Designing a minibinder against TsaC from Campylobacterales

The site on this threonylcarbamoyl-AMP synthase, TsaC, poses a mixed chemical problem. A strand edge offers backbone hydrogen bonds, hydrophobic side chains lie beside it, and both acidic and basic residues surround them. A binder has to cover the nonpolar surface while accommodating those charges.

Target sequence: MNSKLVYLVQTDTTVGFSSTDDEKLSTLKKRPSTQKILQVVDSFTTLKQFTRIPKKHKKLIRKAKKTTFIYPNTHSFRVIPKDDKFYDFVKKFKNIYSTSANITTKNFDKEFAINSADIVVETKEGFSETTSSSIYLLKKSKVRKIR

Starting binder, 64 residues: MLEEIRELVRRYPEDARQALEIFEAYPRGEEPRVVIRHPDPSKPPIEISLNDEEYELLKRLVRQ

The predicted pose of the binder on its target:
Amino acid sequence: MNSKLVYLVQTDTTVGFSSTDDEKLSTLKKRPSTQKILQVVDSFTTLKQFTRIPKKHKKLIRKAKKTTFIYPNTHSFRVIPKDDKFYDFVKKFKNIYSTSANITTKNFDKEFAINSADIVVETKEGFSETTSSSIYLLKKSKVRKIR
Amino acid sequence: MLEEIRELVRRYPEDARQALEIFEAYPRGEEPRVVIRHPDPSKPPIEISLNDEEYELLKRLVRQ
């Protein structure tokens, strides 16, 4: 699926903006385009296409839940499990940029989010804010929790 | 209902295609409501909450 549209969709963590165009997401969030945006992926097979999985951290990465890893190539990824409703969306793209659907430092505003997206995808559960993911920095031999 | 789908495909064919692909990404019985932001911000969004008839029409028009 090849689209530069901005989607509003419930993710595995929070309601978020998703797009193949990371610069559009930076603009919506009022972030510098130099700040990298998380990519969600549908599988570890897809993940391996974008980054090398350090052998030392392979077990940690495969067992993690709701966790974002910053890889040695400086890009951030989260694998979406097949039993999450967000998986059905992510599978169509295989990988896509994803960010929370709020202006940086502000709470979720449904009207802003709906007006900012090109397409709104709402399942019967609706939109909810849950806890954000944990973030870990993967170094060659060490791992550090960022939050 | 059916006229809104015809207008969507006529005026916004790429958005219609993407809406169809998103709708089809979900299992039967768990299909999302798909709302397309109107290019004119003064107008209400175009909502696609597809029953079988609306879905078949959208599919036919997009894939013609």

All structures and effects described here come from prediction, not from measurement.

In the starting model, the binder's first strand pairs with target Asp118, Val120 and Glu122. Its second helix lies against target Met1, Tyr7, Phe89, Lys92 and Val121, and the intervening loop passes target Asp88. Every change is made in the binder, and each variant is built on and compared with the best design so far.

The first variant combines P27R and E30R. Pro27 only grazes target Asp88, and Glu30 puts a negative charge near that same acid. The pair is expected to enhance affinity and is carried forward. Arg27 forms a salt bridge with Asp88, while Arg30 lies against target Lys85 and Thr123 and hydrogen-bonds to the Lys85 backbone. Replacing repulsion with attraction probably helps, though the two contributions cannot be separated.

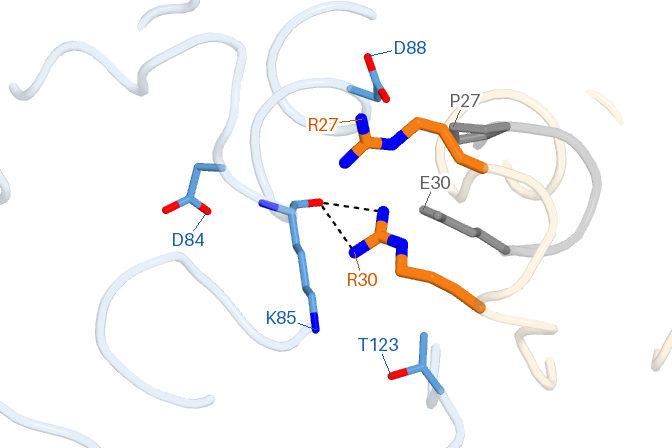
E30R and P27R near target Lys85, Asp88 and Thr123, with old side chains gray, new ones orange and target residues blue. In every panel, a dashed line is a polar contact in that particular model; some don't hold up in repeat predictions, and the text doesn't count them.

A25K and R27T alter Ala25, which rests against target Asp88 and Lys92, and remove the arginine paired with Asp88. Computed binding goes down sharply, and the model cannot place the binder reliably. A lysine may crowd and repel Lys92, and threonine cannot make the salt bridge.

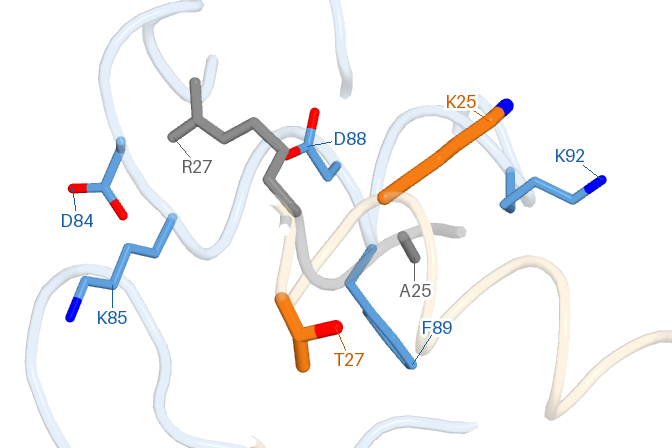
A25K and R27T near target Asp88, Phe89 and Lys92.

Y26I comes with V35I. Tyr26 covers target Phe89, Val121 and Thr123, while Val35 pairs through its backbone with target Val120. This variant is expected to be a weaker binder. Ile35 adds packing on Val120, but Ile26 reaches only Val121, and binder Gln18 loses its hydrogen bonds to the target. The broad ring may cover this patch better than a shorter, branched side chain.

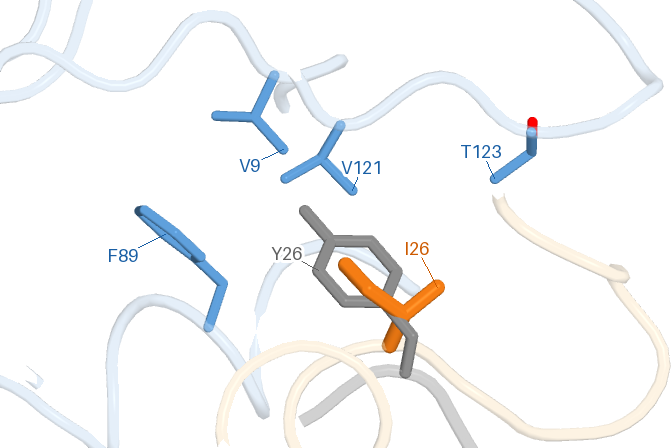
Y26I near target Phe89, Val121 and Thr123.

R27M alone replaces the arginine that pairs with target Asp88. The calculation disfavors it. Met27 finds no lasting contact, which suggests that a long side chain needs the positive charge to be useful here.

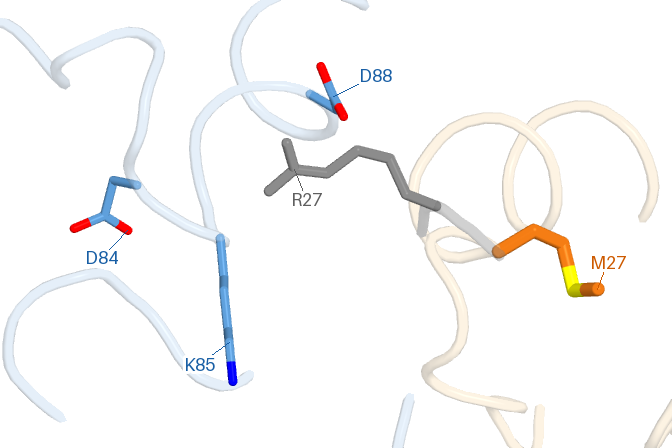
R27M near target Asp84, Lys85 and Asp88.

E21R and R37I affect opposite parts of the binding face. Glu21 touches target Met1 and hydrogen-bonds to its backbone, and Arg37 lies on target Asp118, pairing backbone to backbone. Together they are expected to reduce affinity greatly, and no dependable complex emerges. Arg21 may be unwelcome near target Lys92, or isoleucine may suit the acidic end of the strand poorly.

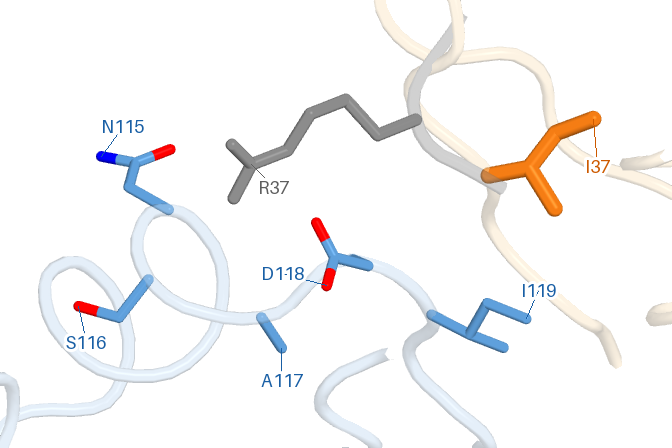
R37I near target Asn115, Ala117 and Asp118.

P32S replaces a proline that just brushes target Val121, Glu122 and Thr123. Computed binding falls steeply, leaving the binder's position uncertain. Such light contacts do not explain the loss. Because proline restricts the backbone, it may hold the loop in shape for the strand that follows.

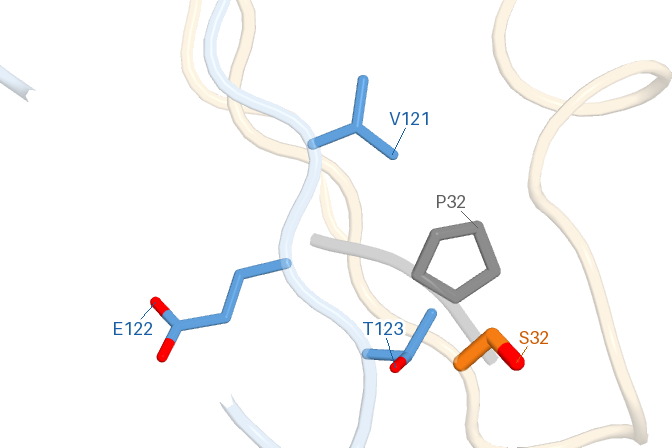
P32S, laid onto the earlier design's pose, near target Val121, Glu122 and Thr123.

I22N, R27Y, R33L and I36M arrive together. Ile22 sits on target Met1, Ile119 and Val121, and Ile36 on Ile119, while Arg27 and Arg33 form salt bridges with target Asp88 and Glu122. The result is expected to be a much weaker binder, with no trustworthy placement. A polar asparagine in the hydrophobic patch is a plausible cause, but the salt bridges are removed too.

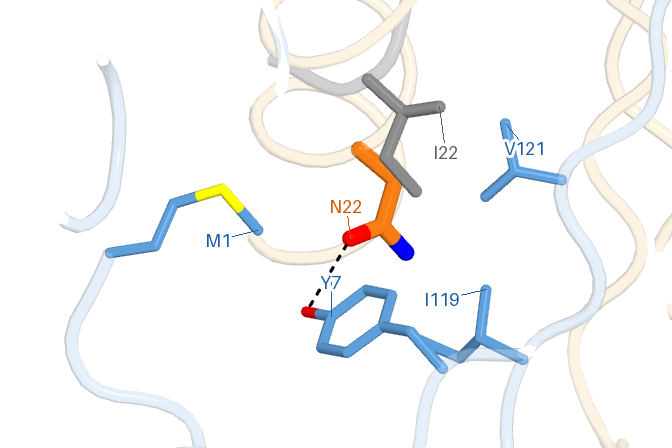
I22N near target Met1, Tyr7, Ile119 and Val121.

Another variant combines I22A, E24R, A25M and I36L. Ile22 and Ile36 share target Ile119, Glu24 pairs with target Lys92, and Ala25 lies against Lys92 and target Asp88. The calculation strongly disfavors the set and settles on no convincing arrangement. Lost packing at 22, a reversed charge at 24 and extra bulk at 25 could each contribute.

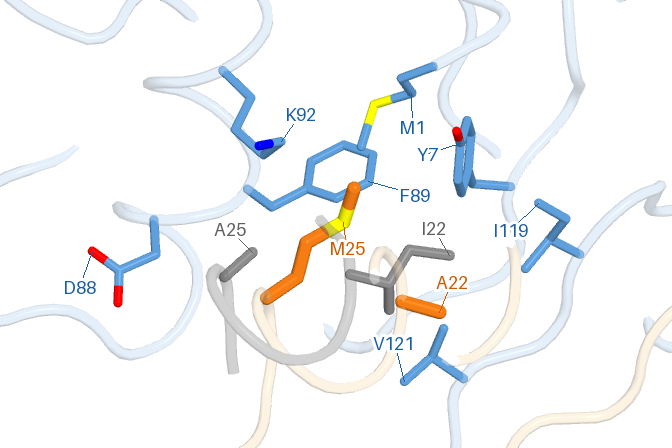
A25M and I22A near target Asp88, Phe89, Lys92, Ile119 and Val121.

R30Q replaces the arginine that lies on target Lys85 and Thr123 and hydrogen-bonds to the Lys85 backbone. Computed binding goes up substantially, and this becomes the best design so far. Gln30 keeps the packing and gains a backbone-to-backbone hydrogen bond with target Lys124. With an acid and two lysines nearby on the target, a neutral polar side chain may let the loop settle without repelling any of them.

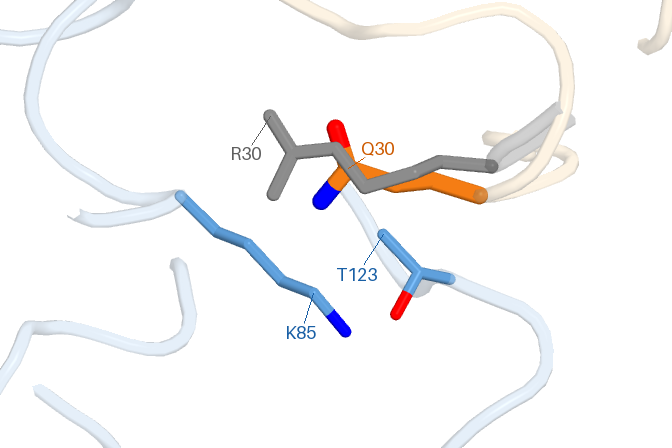
R30Q near target Lys85 and Thr123.

R33K is paired with I36H. Arg33 binds target Glu122 through both backbone and salt bridge, and Ile36 lightly touches target Asp118 and Ile119. The combination is expected to reduce affinity. Lys33 keeps only the backbone bond, His36 lies on Ile119, and binder Arg27 loses its salt bridge. A polar ring may be a poor neighbor for Ile119.

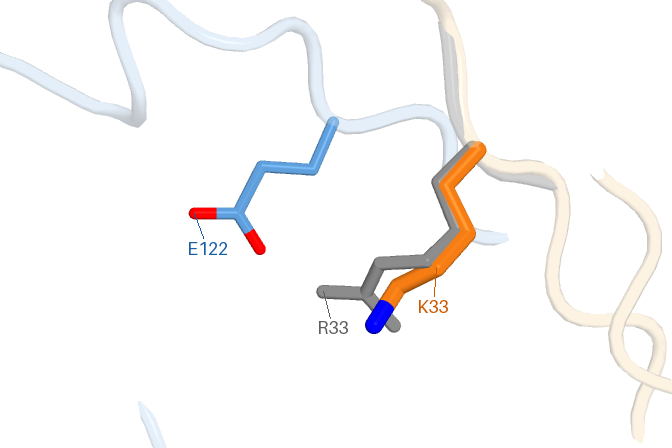
R33K, from the variant that also carries I36H, beside target Glu122.

R33K by itself tests the same arginine and its link to target Glu122. Computed binding is essentially unchanged, so the change is not kept. The backbone bond survives without the salt bridge, which therefore seems dispensable. This points to His36, alone or with Lys33, as the source of the preceding loss.

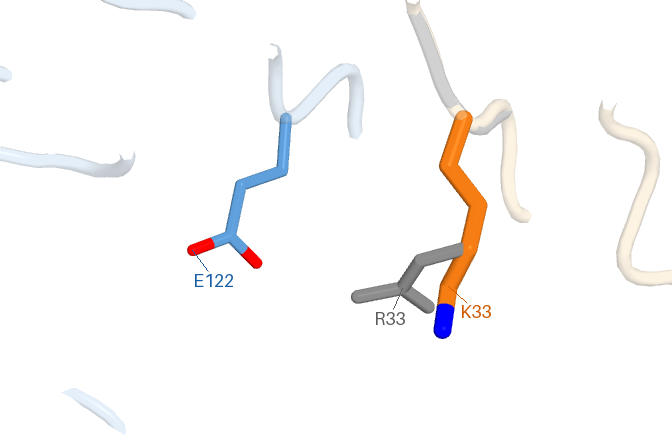
R33K alone beside target Glu122.

G29S adds a side chain to a glycine whose backbone hydrogen-bonds to target Lys124. The calculation has no clear preference, and glycine stays. Serine keeps that bond, as a backbone contact allows. Binder Ile36 gains packing on target Ile119 while Arg27 loses its salt bridge, so that bridge may not be essential in this design.

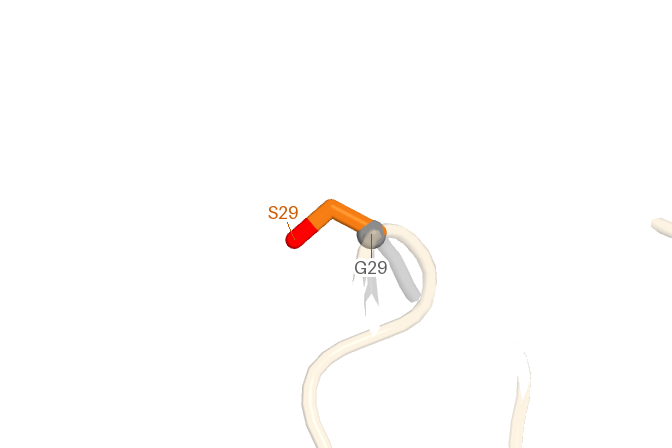
G29S, with no target residue close enough to be drawn.

E21Y and A25Y put aromatic rings where Glu21 meets target Met1 and Ala25 meets target Lys92. Affinity is expected to drop markedly, and the model finds no reliable way to dock the binder. The helix may lie too close to the target for so much bulk.

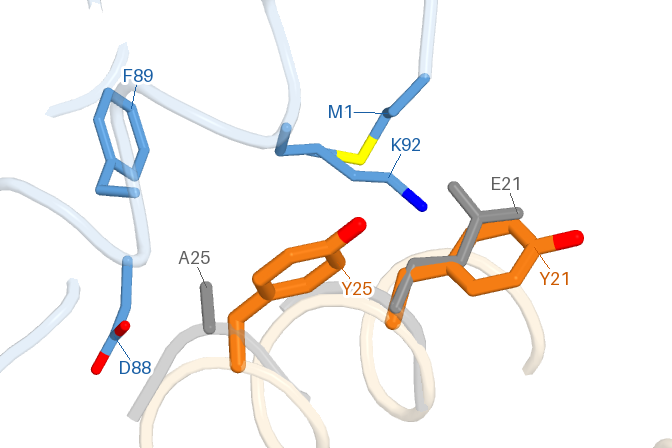
E21Y and A25Y near target Met1, Asp88, Phe89 and Lys92.

P32H returns to the proline that skims target Val121, Glu122 and Thr123. This variant is expected to be a far weaker binder. His32 does pack on Val121 and Thr123, but the loop's contacts shift. Binder Tyr26 leaves Thr123, Gly29 loses its bond to target Lys124, and Arg28 takes over target Asp88 from Arg27. As with serine, the likely cost is the loss of proline's hold on the loop.

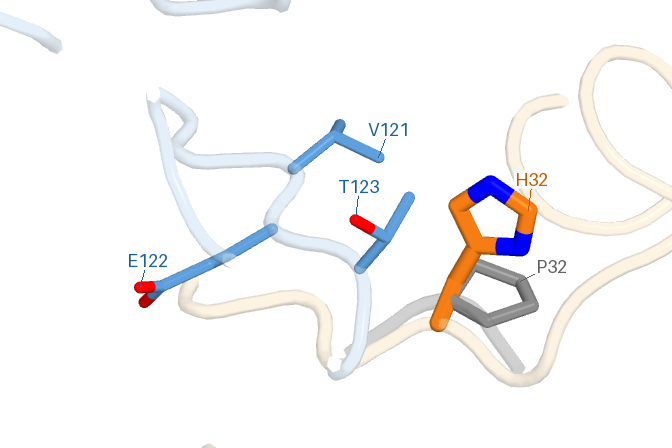
P32H near target Val121, Glu122 and Thr123.

Y26I, Q30H, E31D and R37H are made together. Tyr26 covers target Phe89, Val121 and Thr123, Gln30 and Arg37 make backbone bonds with target Lys124 and Asp118, and Glu31 forms a salt bridge with Lys124. Computed binding goes down a long way. Asp31 and His37 preserve their predecessors' bonds, but Ile26 again reaches only Val121, and both His30 and Gly29 lack the hydrogen bonds to Lys124. A loosened loop is the likeliest explanation.

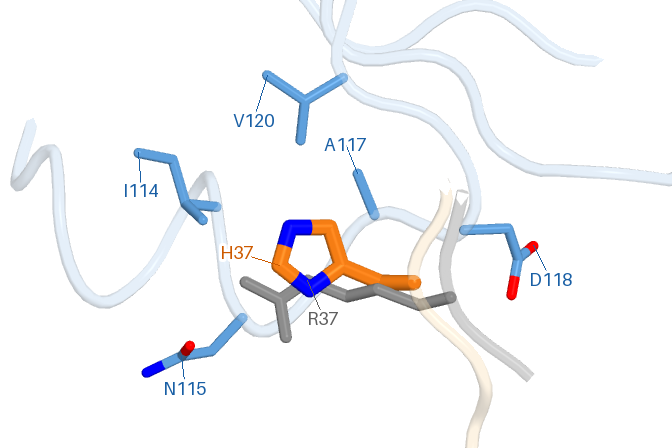
R37H near target Ile114, Asn115, Asp118 and Val120.

E24K and R33I replace residues that form salt bridges with target Lys92 and Glu122, respectively. Expected affinity stays about level, and neither change is carried forward. Ile33 keeps the backbone bond to Glu122. Lys24 makes little contact, but binder Glu21 switches from the backbone of target Met1 to Lys92, perhaps compensating for the lost acid.

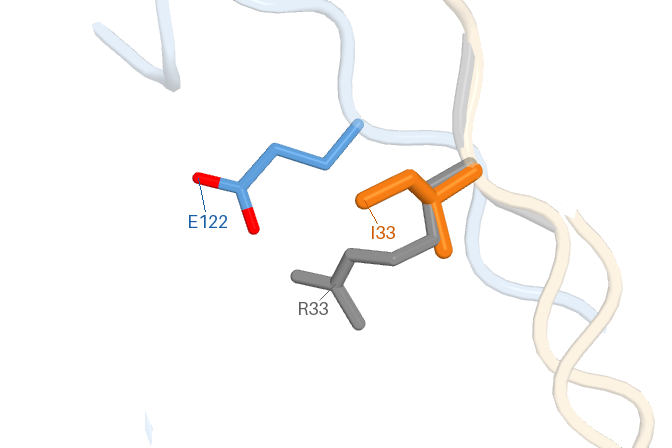
R33I beside target Glu122.

D15I, Q18E, R33K and V35R span the helix and strand. Asp15 has no stable contact, and Gln18 hydrogen-bonds to target Asn2 and Tyr7 and touches target Ile119. Arg33 and Val35 pair with target Glu122 and Val120. The calculation favors this set, making it the best design so far. Glu18 both hydrogen-bonds to and packs on Tyr7, Arg35 reaches target Ile114, and binder Glu21 pairs with target Lys92. Ile15 stays out of contact, and Lys33 keeps just its backbone bond. Since R33K alone made little difference, the added packing at 18 and 35 is a reasonable but unproven explanation.

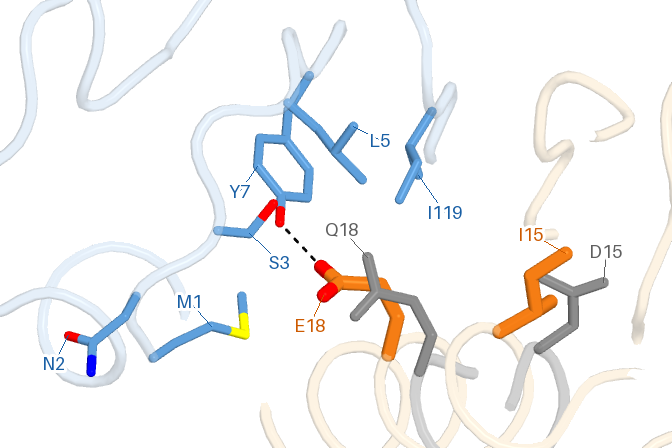
Q18E and D15I near target Asn2, Leu5, Tyr7 and Ile119.

A25Y and R35V replace the alanine against target Asp88 and Lys92 and the arginine on target Ile114. They are expected to reduce affinity severely. Val35 keeps its backbone bond but misses Ile114. Tyr25 packs on Lys92, and binder Glu24 loses its salt bridge to that lysine. Earlier designs accommodate Val35, so crowding by tyrosine is the stronger suspect, though it is never tested alone.

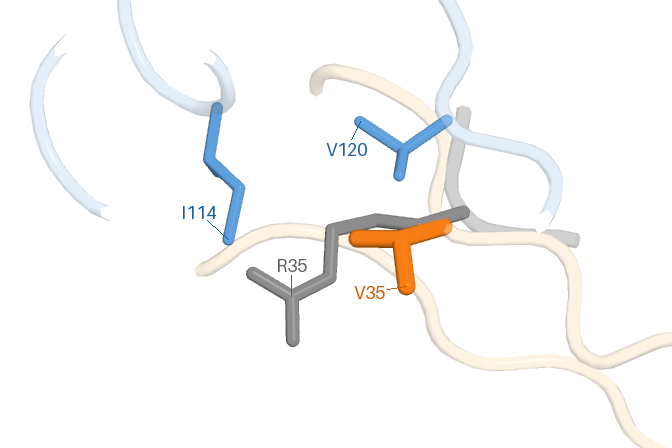
R35V near target Ile114 and Val120.

The best design overall carries D15I, Q18E, P27R, E30Q, R33K and V35R. It is expected to be a much stronger binder than the start, and its interface is predicted with confidence.

Final binder: MLEEIRELVRRYPEIAREALEIFEAYRRGQEPKVRIRHPDPSKPPIEISLNDEEYELLKRLVRQ

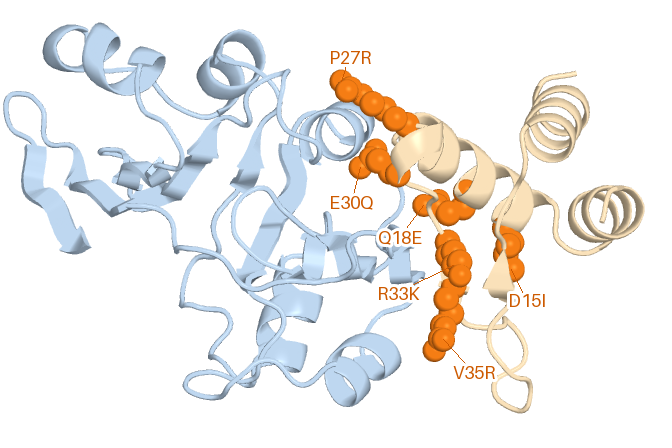
The final complex, with the target pale blue, the binder pale orange and side chains that differ from the start shown as orange spheres.

The predictions favor a binder whose positions 33, 35 and 37 pair by backbone with target Glu122, Val120 and Asp118. The side chain at 33 can vary, while arginines at 35 and 37 add contacts with target Ile114 and Asp118. In the loop, the clearest preferences are Pro32 and a neutral Gln30 whose backbone meets target Lys124. Arginine is favored over methionine at 27, although its salt bridge to target Asp88 is absent from the final model.

Changes made in groups support more tentative advice. They favor hydrophobic Ile22, Tyr26 and Ile36 over target Ile119 and Val121, a hydrogen-bonding side chain at 18 for target Tyr7, and an acid at 21 or 24 for target Lys92. Position 25 appears to need a small residue, since every variant that enlarges it lowers computed binding sharply. The main things to avoid are bulk there, polar replacements in the hydrophobic patch, a charge at 30 and loss of the proline at 32.